The target was a peptidoglycan-binding domain-containing protein from Streptomyces, possibly a single domain of it.

Target sequence: MRPGDRGPQVAELQNRLREIGRWLYSGPSDGDYTDRVAYSVAYYQSYMGVHGDPTGVYGPNTRKLLEAQTSGRDRDHGRGHGRGHR

Starting minibinder sequence: PNREFLRVLTSGENPEIRRLVARLSPEMKRRIARIKRLAARVEAAGGRDEALEDRLDDMIDDLSPDLPASHPRLHKLVVRKALAAVAAARAQ

The predicted pose of the binder on its target:
């Protein structure tokens, strides 16, 4: 996946990047592979030492490592229901 | 990964992380100590105090952005170890 792509797989990527940490990605999981998303992917690749994928492109090598480290669960930041730990 | 980040940062298991933590400012050390004490209270409550757990997560979330700006090597070491531990737990 790369800048300009859209869809549920991009939303999953955005969820996983946010799951890594707010320092990496704090934007929406709207399914839009923006330059912001590309920046976060490039930063993750450099930070973790991922090789084999173009910088800022979510390829098979980046996907393999990110999926190993994350669940992909959509985290609801706007929930004040007293169940924010599920 | 927030809880694992904190555990790795505060456990003292890694000598390099321990040395880098020792070099933090007194303000940062006090901040980490407060978070660690809150985490101990959360553990003692056994999941029965949701407000306390939310506060712990908020404090860790606030710490995480500040650390890469001022202490990038420490942040990188802690994050990489925490994420490796999460990945290992998921593989089991």
């Amino acid at each position: 996946m790369r800048p300009g792509d859209r869809g549920p797989q991009v939303a999953e990527l955005q969820n996983r990047l946010r799951e890594i940490g707010r320092w990496l990605y704090s934007g929406p999981s709207d399914g839009d592979y923006t330059d912001r998303v590309a920046y976060s992917v490039a930063y993750y690749q450099s930070y973790m030492g991922v090789h084999g994928d173009p910088t800022g492109v979510y390829g098979p090598n980046t996907r393999k490592l990110l999926e190993a480290q994350t669940s992909g669960r959509d985290r609801d930041h706007g929930r004040g229901h007293g169940r924010g730990h599920r | 990964p927030n809880r694992e980040f904190l555990r790795v940062l505060t456990s003292g298991e890694n000598p390099e992380i321990r040395r880098l933590v020792a070099r933090l400012s007194p303000e940062m050390k006090r901040r980490i100590a407060r978070i660690k004490r809150l985490a101990a209270r959360v553990e003692a409550a056994g999941g029965r105090d949701e407000a306390l757990e939310d506060r712990l997560d908020d404090m860790i979330d606030d710490l995480s952005p500040d650390l890469p700006a001022s202490h990038p090597r420490l942040h990188k070491l802690v994050v990489r170890k925490a994420l490796a531990a999460v990945a290992a737990a998921r593989a089991q």

All structures and all gains or losses in binding were computed, and none was checked by experiment.

## Mutant 1: R90K

Binder Arg90, on helix 5, lay against target Thr70 and Ser71 and hydrogen-bonded to the Thr70 backbone. With R90K, the mutant ranked level with the starting design, which remained the current lead. The lysine bonded to the backbones of target Glu67 and Thr70 but sat near the like charge of target Arg16, so gains and costs may have cancelled.

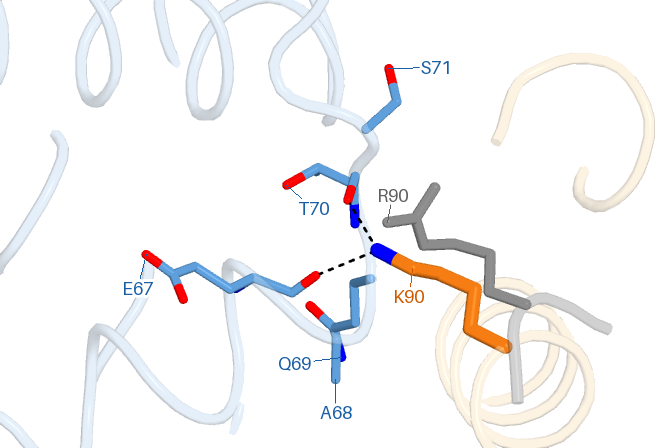
R90K beside target Glu67 through Ser71, with the old side chain in gray, the new one in orange and target residues in blue. Each close-up shows one of several predicted models, with close polar atoms joined by dashes; the text goes by what most predictions agree on, which may be fewer bonds.

## Mutant 2: D57S

D57S removed a negative charge from binder helix 4, where Asp57 had no lasting contact with the target. Predicted affinity hardly moved, and the edit was left behind. The mutant could not be placed reliably on the target, but the result fit a position that contributed little.

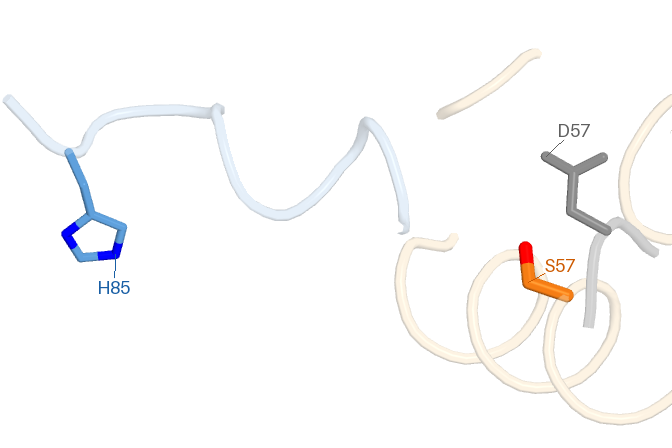
The D57S edit, shown with target His85.

## Mutant 3: L83D

Binder Leu83, on helix 5, nestled against target Ile20, Met48 and Gln69, and L83D swapped it for a short, charged side chain. The mutant ranked lower than the current lead and was dropped. Its binding geometry was uncertain, though a carboxylate would probably be a poor partner for the nonpolar isoleucine and methionine.

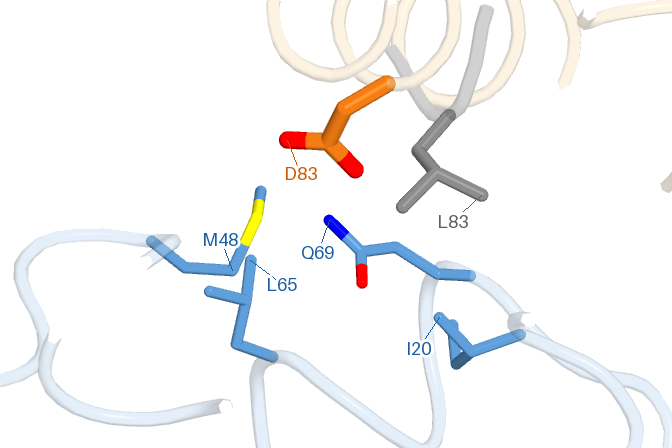
L83D laid onto the earlier design's pose, with target Ile20, Met48, Leu65 and Gln69.

## Mutant 4: R90H

R90H put an imidazole ring where binder Arg90 had reached target Thr70 and Ser71. The ranking was essentially unchanged, so the current lead stayed. No dependable model showed what the histidine touched. Together with the lysine result, this suggested that other polar side chains could stand in for arginine.

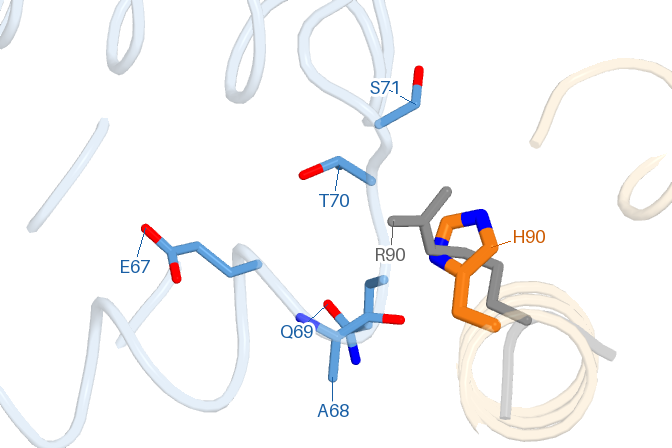
R90H next to the target stretch from Glu67 to Ser71.

## Mutant 5: E53K

The edit E53K reversed the charge of binder Glu53, a helix 4 residue without a stable partner on the target. Predicted affinity held steady, and the edit was not kept. The lysine found no regular partner either, which probably explained why the sign of the charge mattered so little.

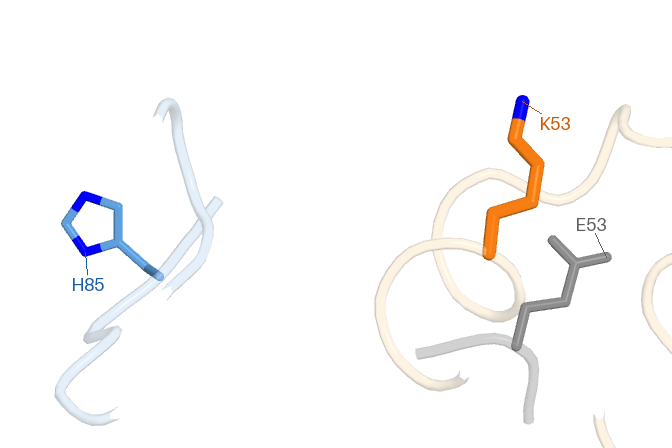
The E53K edit, drawn with target His85.

## Mutant 6: D57Q

Binder Asp57, which made no consistent target contact, became a longer, neutral amide in D57Q. This mutant ranked alongside the current lead and did not replace it. Its placement on the target was unresolved, leaving no evidence that the extra reach brought a useful contact.

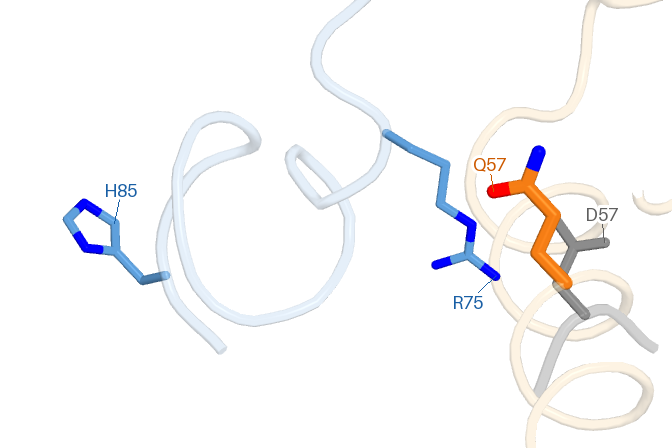
D57Q, shown with target Arg75 and His85.

## Mutant 7: D54E

D54E lengthened binder Asp54 by a methylene group, at a helix 4 site that had no persistent target contact in the current lead. There was no appreciable change in predicted affinity, and aspartate was retained. The glutamate also failed to engage the target, as seemed reasonable for so conservative an edit.

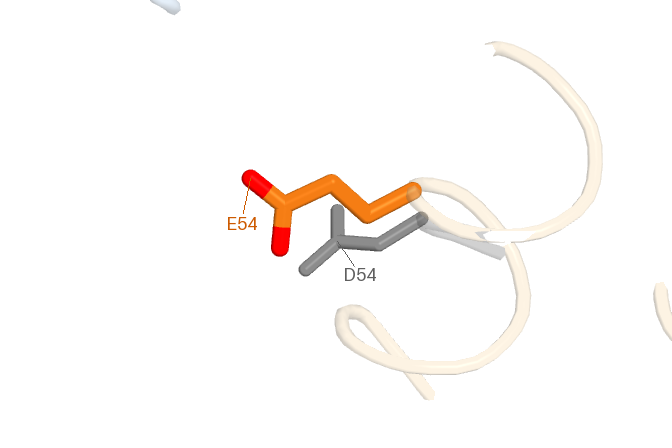
D54E with the old binder laid onto the new pose, and no target residue near enough to draw.

## Mutant 8: R80P

On helix 5, binder Arg80 hydrogen-bonded to the backbone of target Tyr47 before R80P replaced it with proline. The mutant ranked about the same and was not carried forward. The binder shifted on the target, Pro80 rested against target Tyr47 and Met48, and binder His75 gained packing on that tyrosine. These contacts may have offset the lost hydrogen bond and the strain that proline usually brings to a helix.

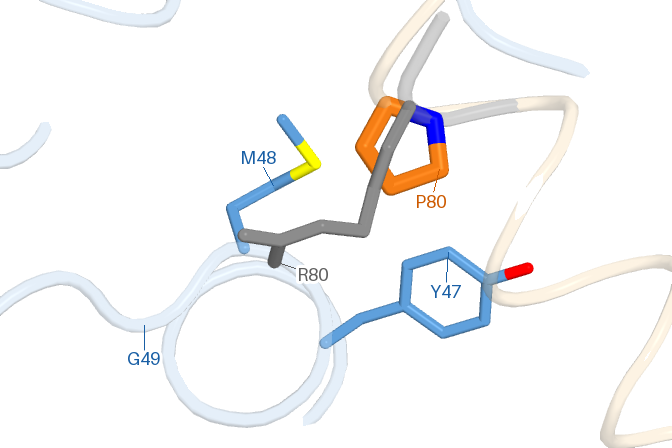
R80P beside target Tyr47, Met48 and Gly49.

## Mutant 9: P1Y

P1Y placed a large aromatic residue in the binder's N-terminal loop, where Pro1 had leaned on target Glu19. Predicted affinity fell, so proline stayed. The modelled complex was too uncertain to explain the loss, although the compact proline may have fitted this spot better.

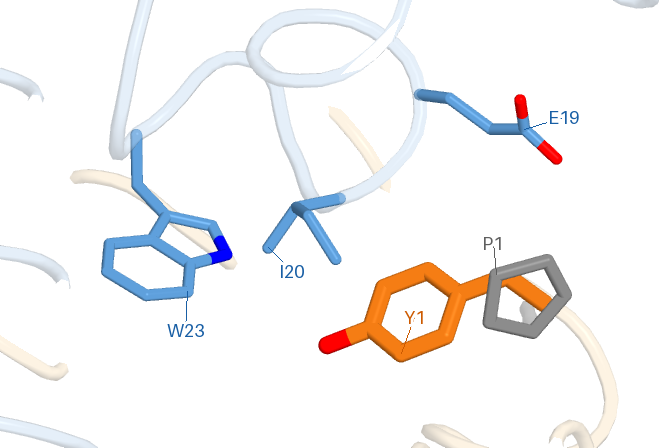
P1Y, shown with target Glu19, Ile20 and Trp23.

## Mutant 10: P68H

Binder Pro68, on helix 4, touched target Trp23, and P68H exchanged it for histidine. The mutant ranked far higher and became the current lead. His68 kept the Trp23 contact, added packing against target Tyr43 and Tyr47, and hydrogen-bonded to Tyr43. A ring that is both flat and polar probably suited this aromatic cluster, reaching groups that proline could not.

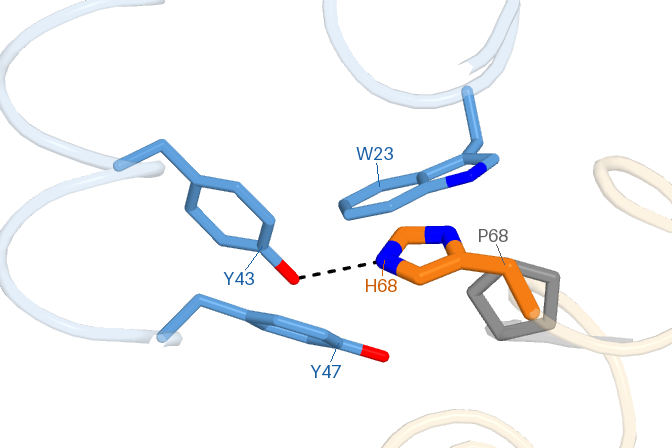
P68H with target Trp23, Tyr43 and Tyr47.

## Mutant 11: R90L

In the current lead, binder Arg90 lay against target Thr70, and R90L made it shorter and nonpolar. The result ranked lower and was set aside. Leucine only grazed target Ala68, Gln69 and Thr70. Since lysine and histidine had been tolerated in the starting design, this region, where a target helix gave way to a loop, appeared to prefer a polar partner.

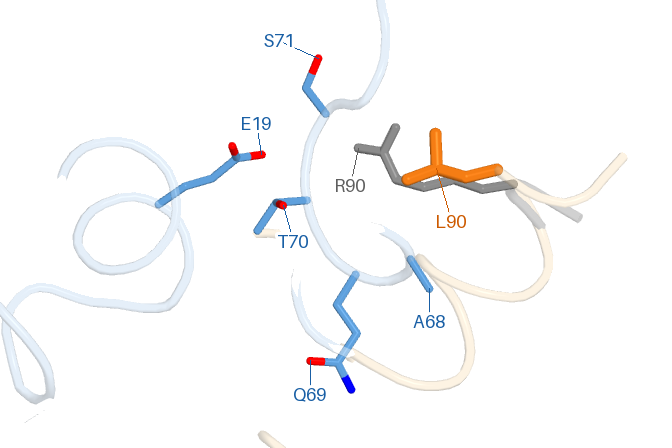
R90L with target Glu19 and Ala68 through Ser71.

## Mutant 12: R80W

R80W introduced tryptophan where binder Arg80 contacted target Met48 and hydrogen-bonded to the backbones of target Tyr47 and Met48. Predicted affinity stayed about level, leaving the current lead in place. Trp80 preserved the Tyr47 bond and the Met48 packing, while the binder repositioned and its Pro65 met target Arg22. The indole apparently did much the same job as arginine.

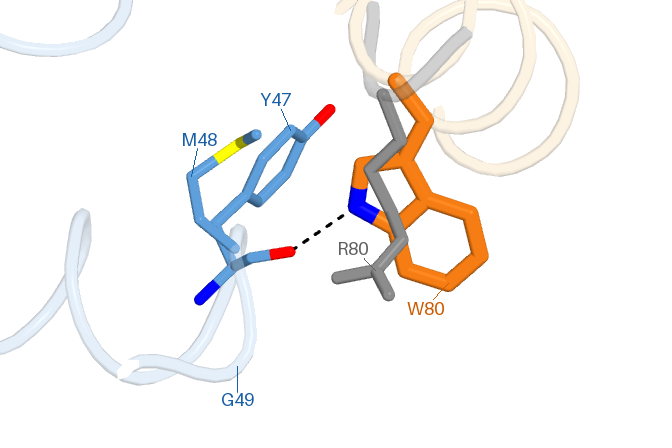
R80W alongside target Tyr47, Met48 and Gly49.

## Mutant 13: P65T

Binder Pro65 sat in helix 4 against target Trp23 and became threonine in P65T. Predicted affinity rose sharply, and this mutant took over as the current lead. Thr65 itself only brushed target Arg22 and Trp23, so its own contacts did not explain the gain. Elsewhere, binder Asp61 gained a hydrogen bond to the target Arg22 backbone, and binder His75 gained packing on target Tyr47. Removing a proline may have let the helix settle into a better fit.

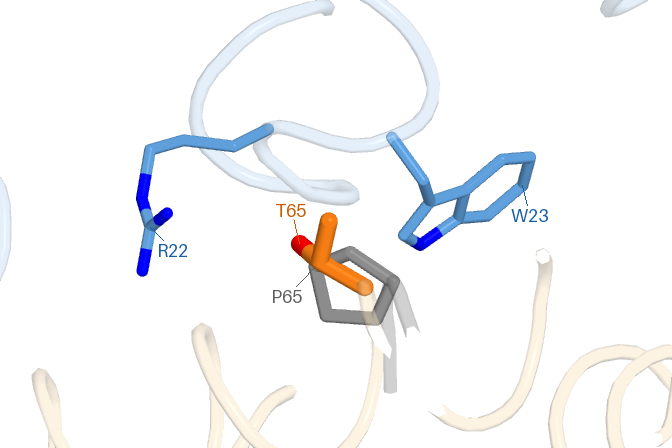
P65T next to target Arg22 and Trp23.

## Mutant 14: L83V

L83V shortened the binder side chain that fitted against target Ile20, Met48 and Gln69, while keeping it hydrophobic. The mutant ranked far lower, and leucine was retained. Valine touched target Met48, Leu65 and Gln69 but no longer Ile20, and the binder moved. Its Val79 and Arg90 picked up packing on target Met48 and Ala68, respectively, while its Arg80 and Ala87 lost those same contacts. With aspartate also unfavorable, the site seemed to need leucine's length and shape as well as its nonpolar character.

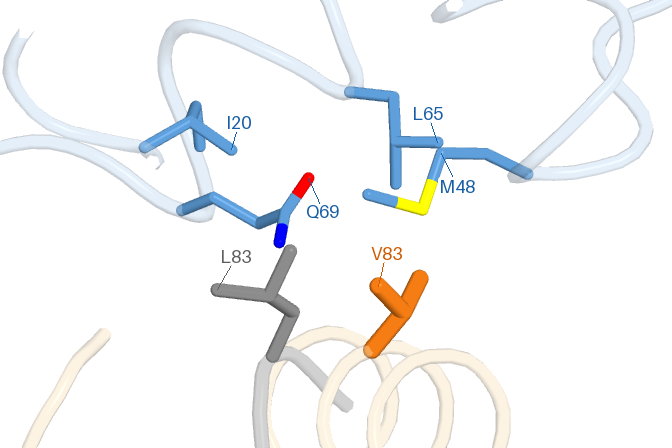
L83V among target Ile20, Met48, Leu65 and Gln69.

## Mutant 15: P1R

P1R brought a positively charged side chain to the place where binder Pro1 touched target Glu19. Predicted affinity fell, and the edit was discarded. The arginine formed no lasting contact, even with that glutamate, and binder His68 lost its packing on target Tyr47. As with tyrosine, a larger residue seemed unable to reproduce the close fit of proline.

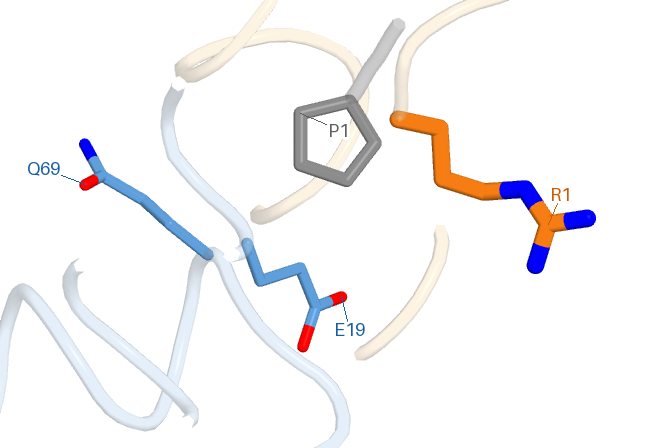
P1R, drawn with target Glu19 and Gln69.

## Mutant 16: K76I

Binder Lys76, on helix 5, lay against target Tyr47 and hydrogen-bonded to it through the binder backbone. With K76I, the mutant ranked higher and became the current lead. Isoleucine made the same kinds of contact, so no new interaction accounted for the improvement. A less flexible, nonpolar side chain plausibly covered the tyrosine ring at a lower cost than a charged lysine.

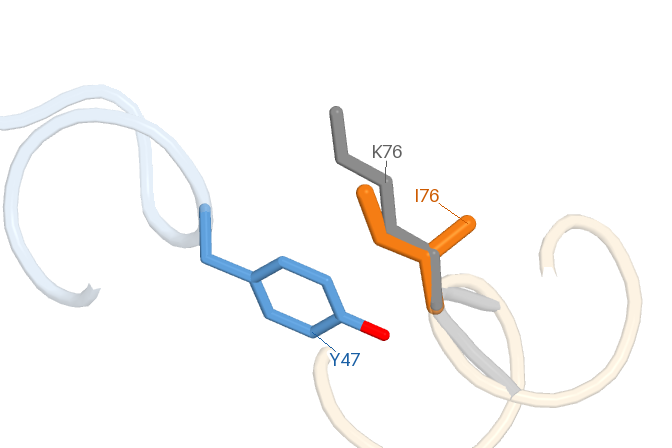
K76I beside target Tyr47.

## Mutant 17: D57S

D57S was made again, now in a current lead carrying P65T, P68H and K76I, where binder Asp57 still lacked a regular target partner. The ranking barely changed, and the edit was not adopted. Serine made no stable contact either, suggesting that this position lay outside the working interface.

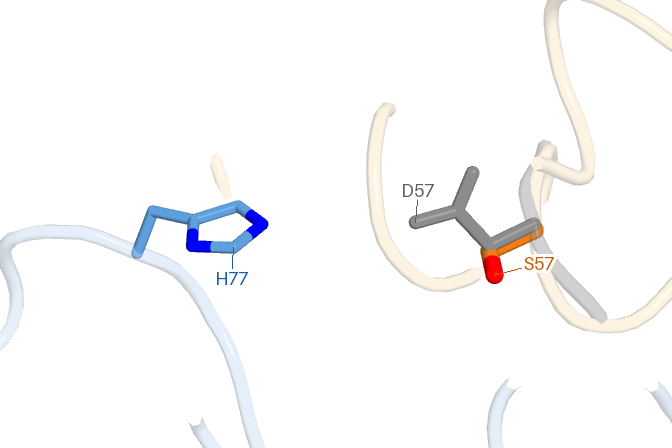
The D57S edit, shown with target His77.

## Mutant 18: D61Y

Binder Asp61, on helix 4, held target Arg22 through a salt bridge, packing and a hydrogen bond to its backbone. After D61Y, predicted affinity was much the same, and the current lead stood. Tyrosine lay against target Gly21 and Arg22 and bonded to the target Glu19 backbone, while binder His75 gained a hydrogen bond to target Trp23. The new contacts probably made up for the lost charge pair.

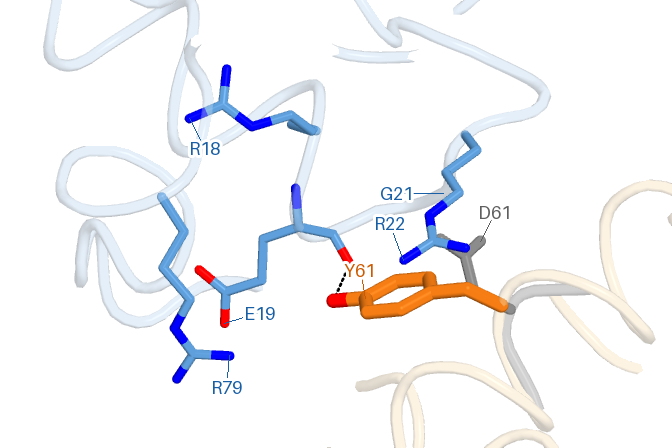
D61Y with target Arg18, Glu19, Gly21, Arg22 and Arg79.

## The final design and what the target favored

The best design was mutant 16, which combined P68H, P65T and K76I. It ranked far higher than the starting design, and its interface was predicted with confidence.

Final sequence: PNREFLRVLTSGENPEIRRLVARLSPEMKRRIARIKRLAARVEAAGGRDEALEDRLDDMIDDLSTDLHASHPRLHILVVRKALAAVAAARAQ

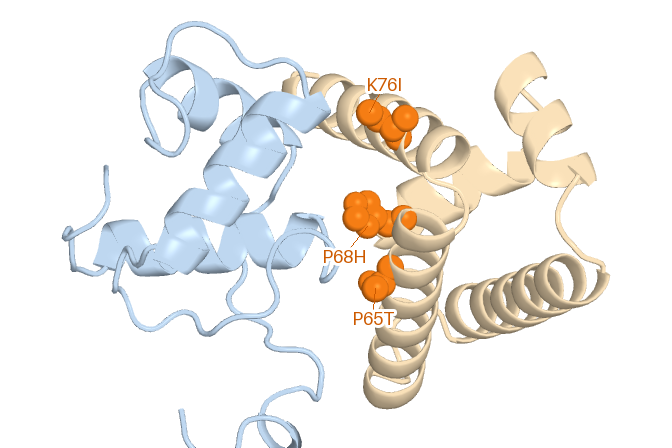
The whole final complex, with the target in pale blue, the binder in pale orange and side chains that differ from the start as orange spheres.

The predictions favored close coverage of the target's aromatic cluster of Trp23, Tyr43 and Tyr47 by binder helices 4 and 5. That meant a ring able to hydrogen-bond at binder position 68 and the nonpolar isoleucine over lysine at 76. Threonine was preferred to proline at 65, perhaps through its effect on the helix. Binder Ser64, His75 and Val79 also met this cluster but were never edited.

On the neighboring patch of target Ile20, Met48 and Gln69, the predictions favored leucine at binder position 83. Toward the edges, they favored a polar residue at binder position 90, near the target Thr70 backbone, and proline at position 1, against target Glu19.

In the final model, binder Asp61 and Asp62 formed salt bridges with target Arg22, and binder Asp54 with target Arg75, although tyrosine served about as well at 61. Binder position 80 accepted very different side chains, and the edits tried at 53, 54 and 57 made little difference. The binder changes to avoid, as judged by predicted affinity, were a shorter or acidic residue at 83, a nonpolar leucine at 90 and a bulky replacement for Pro1.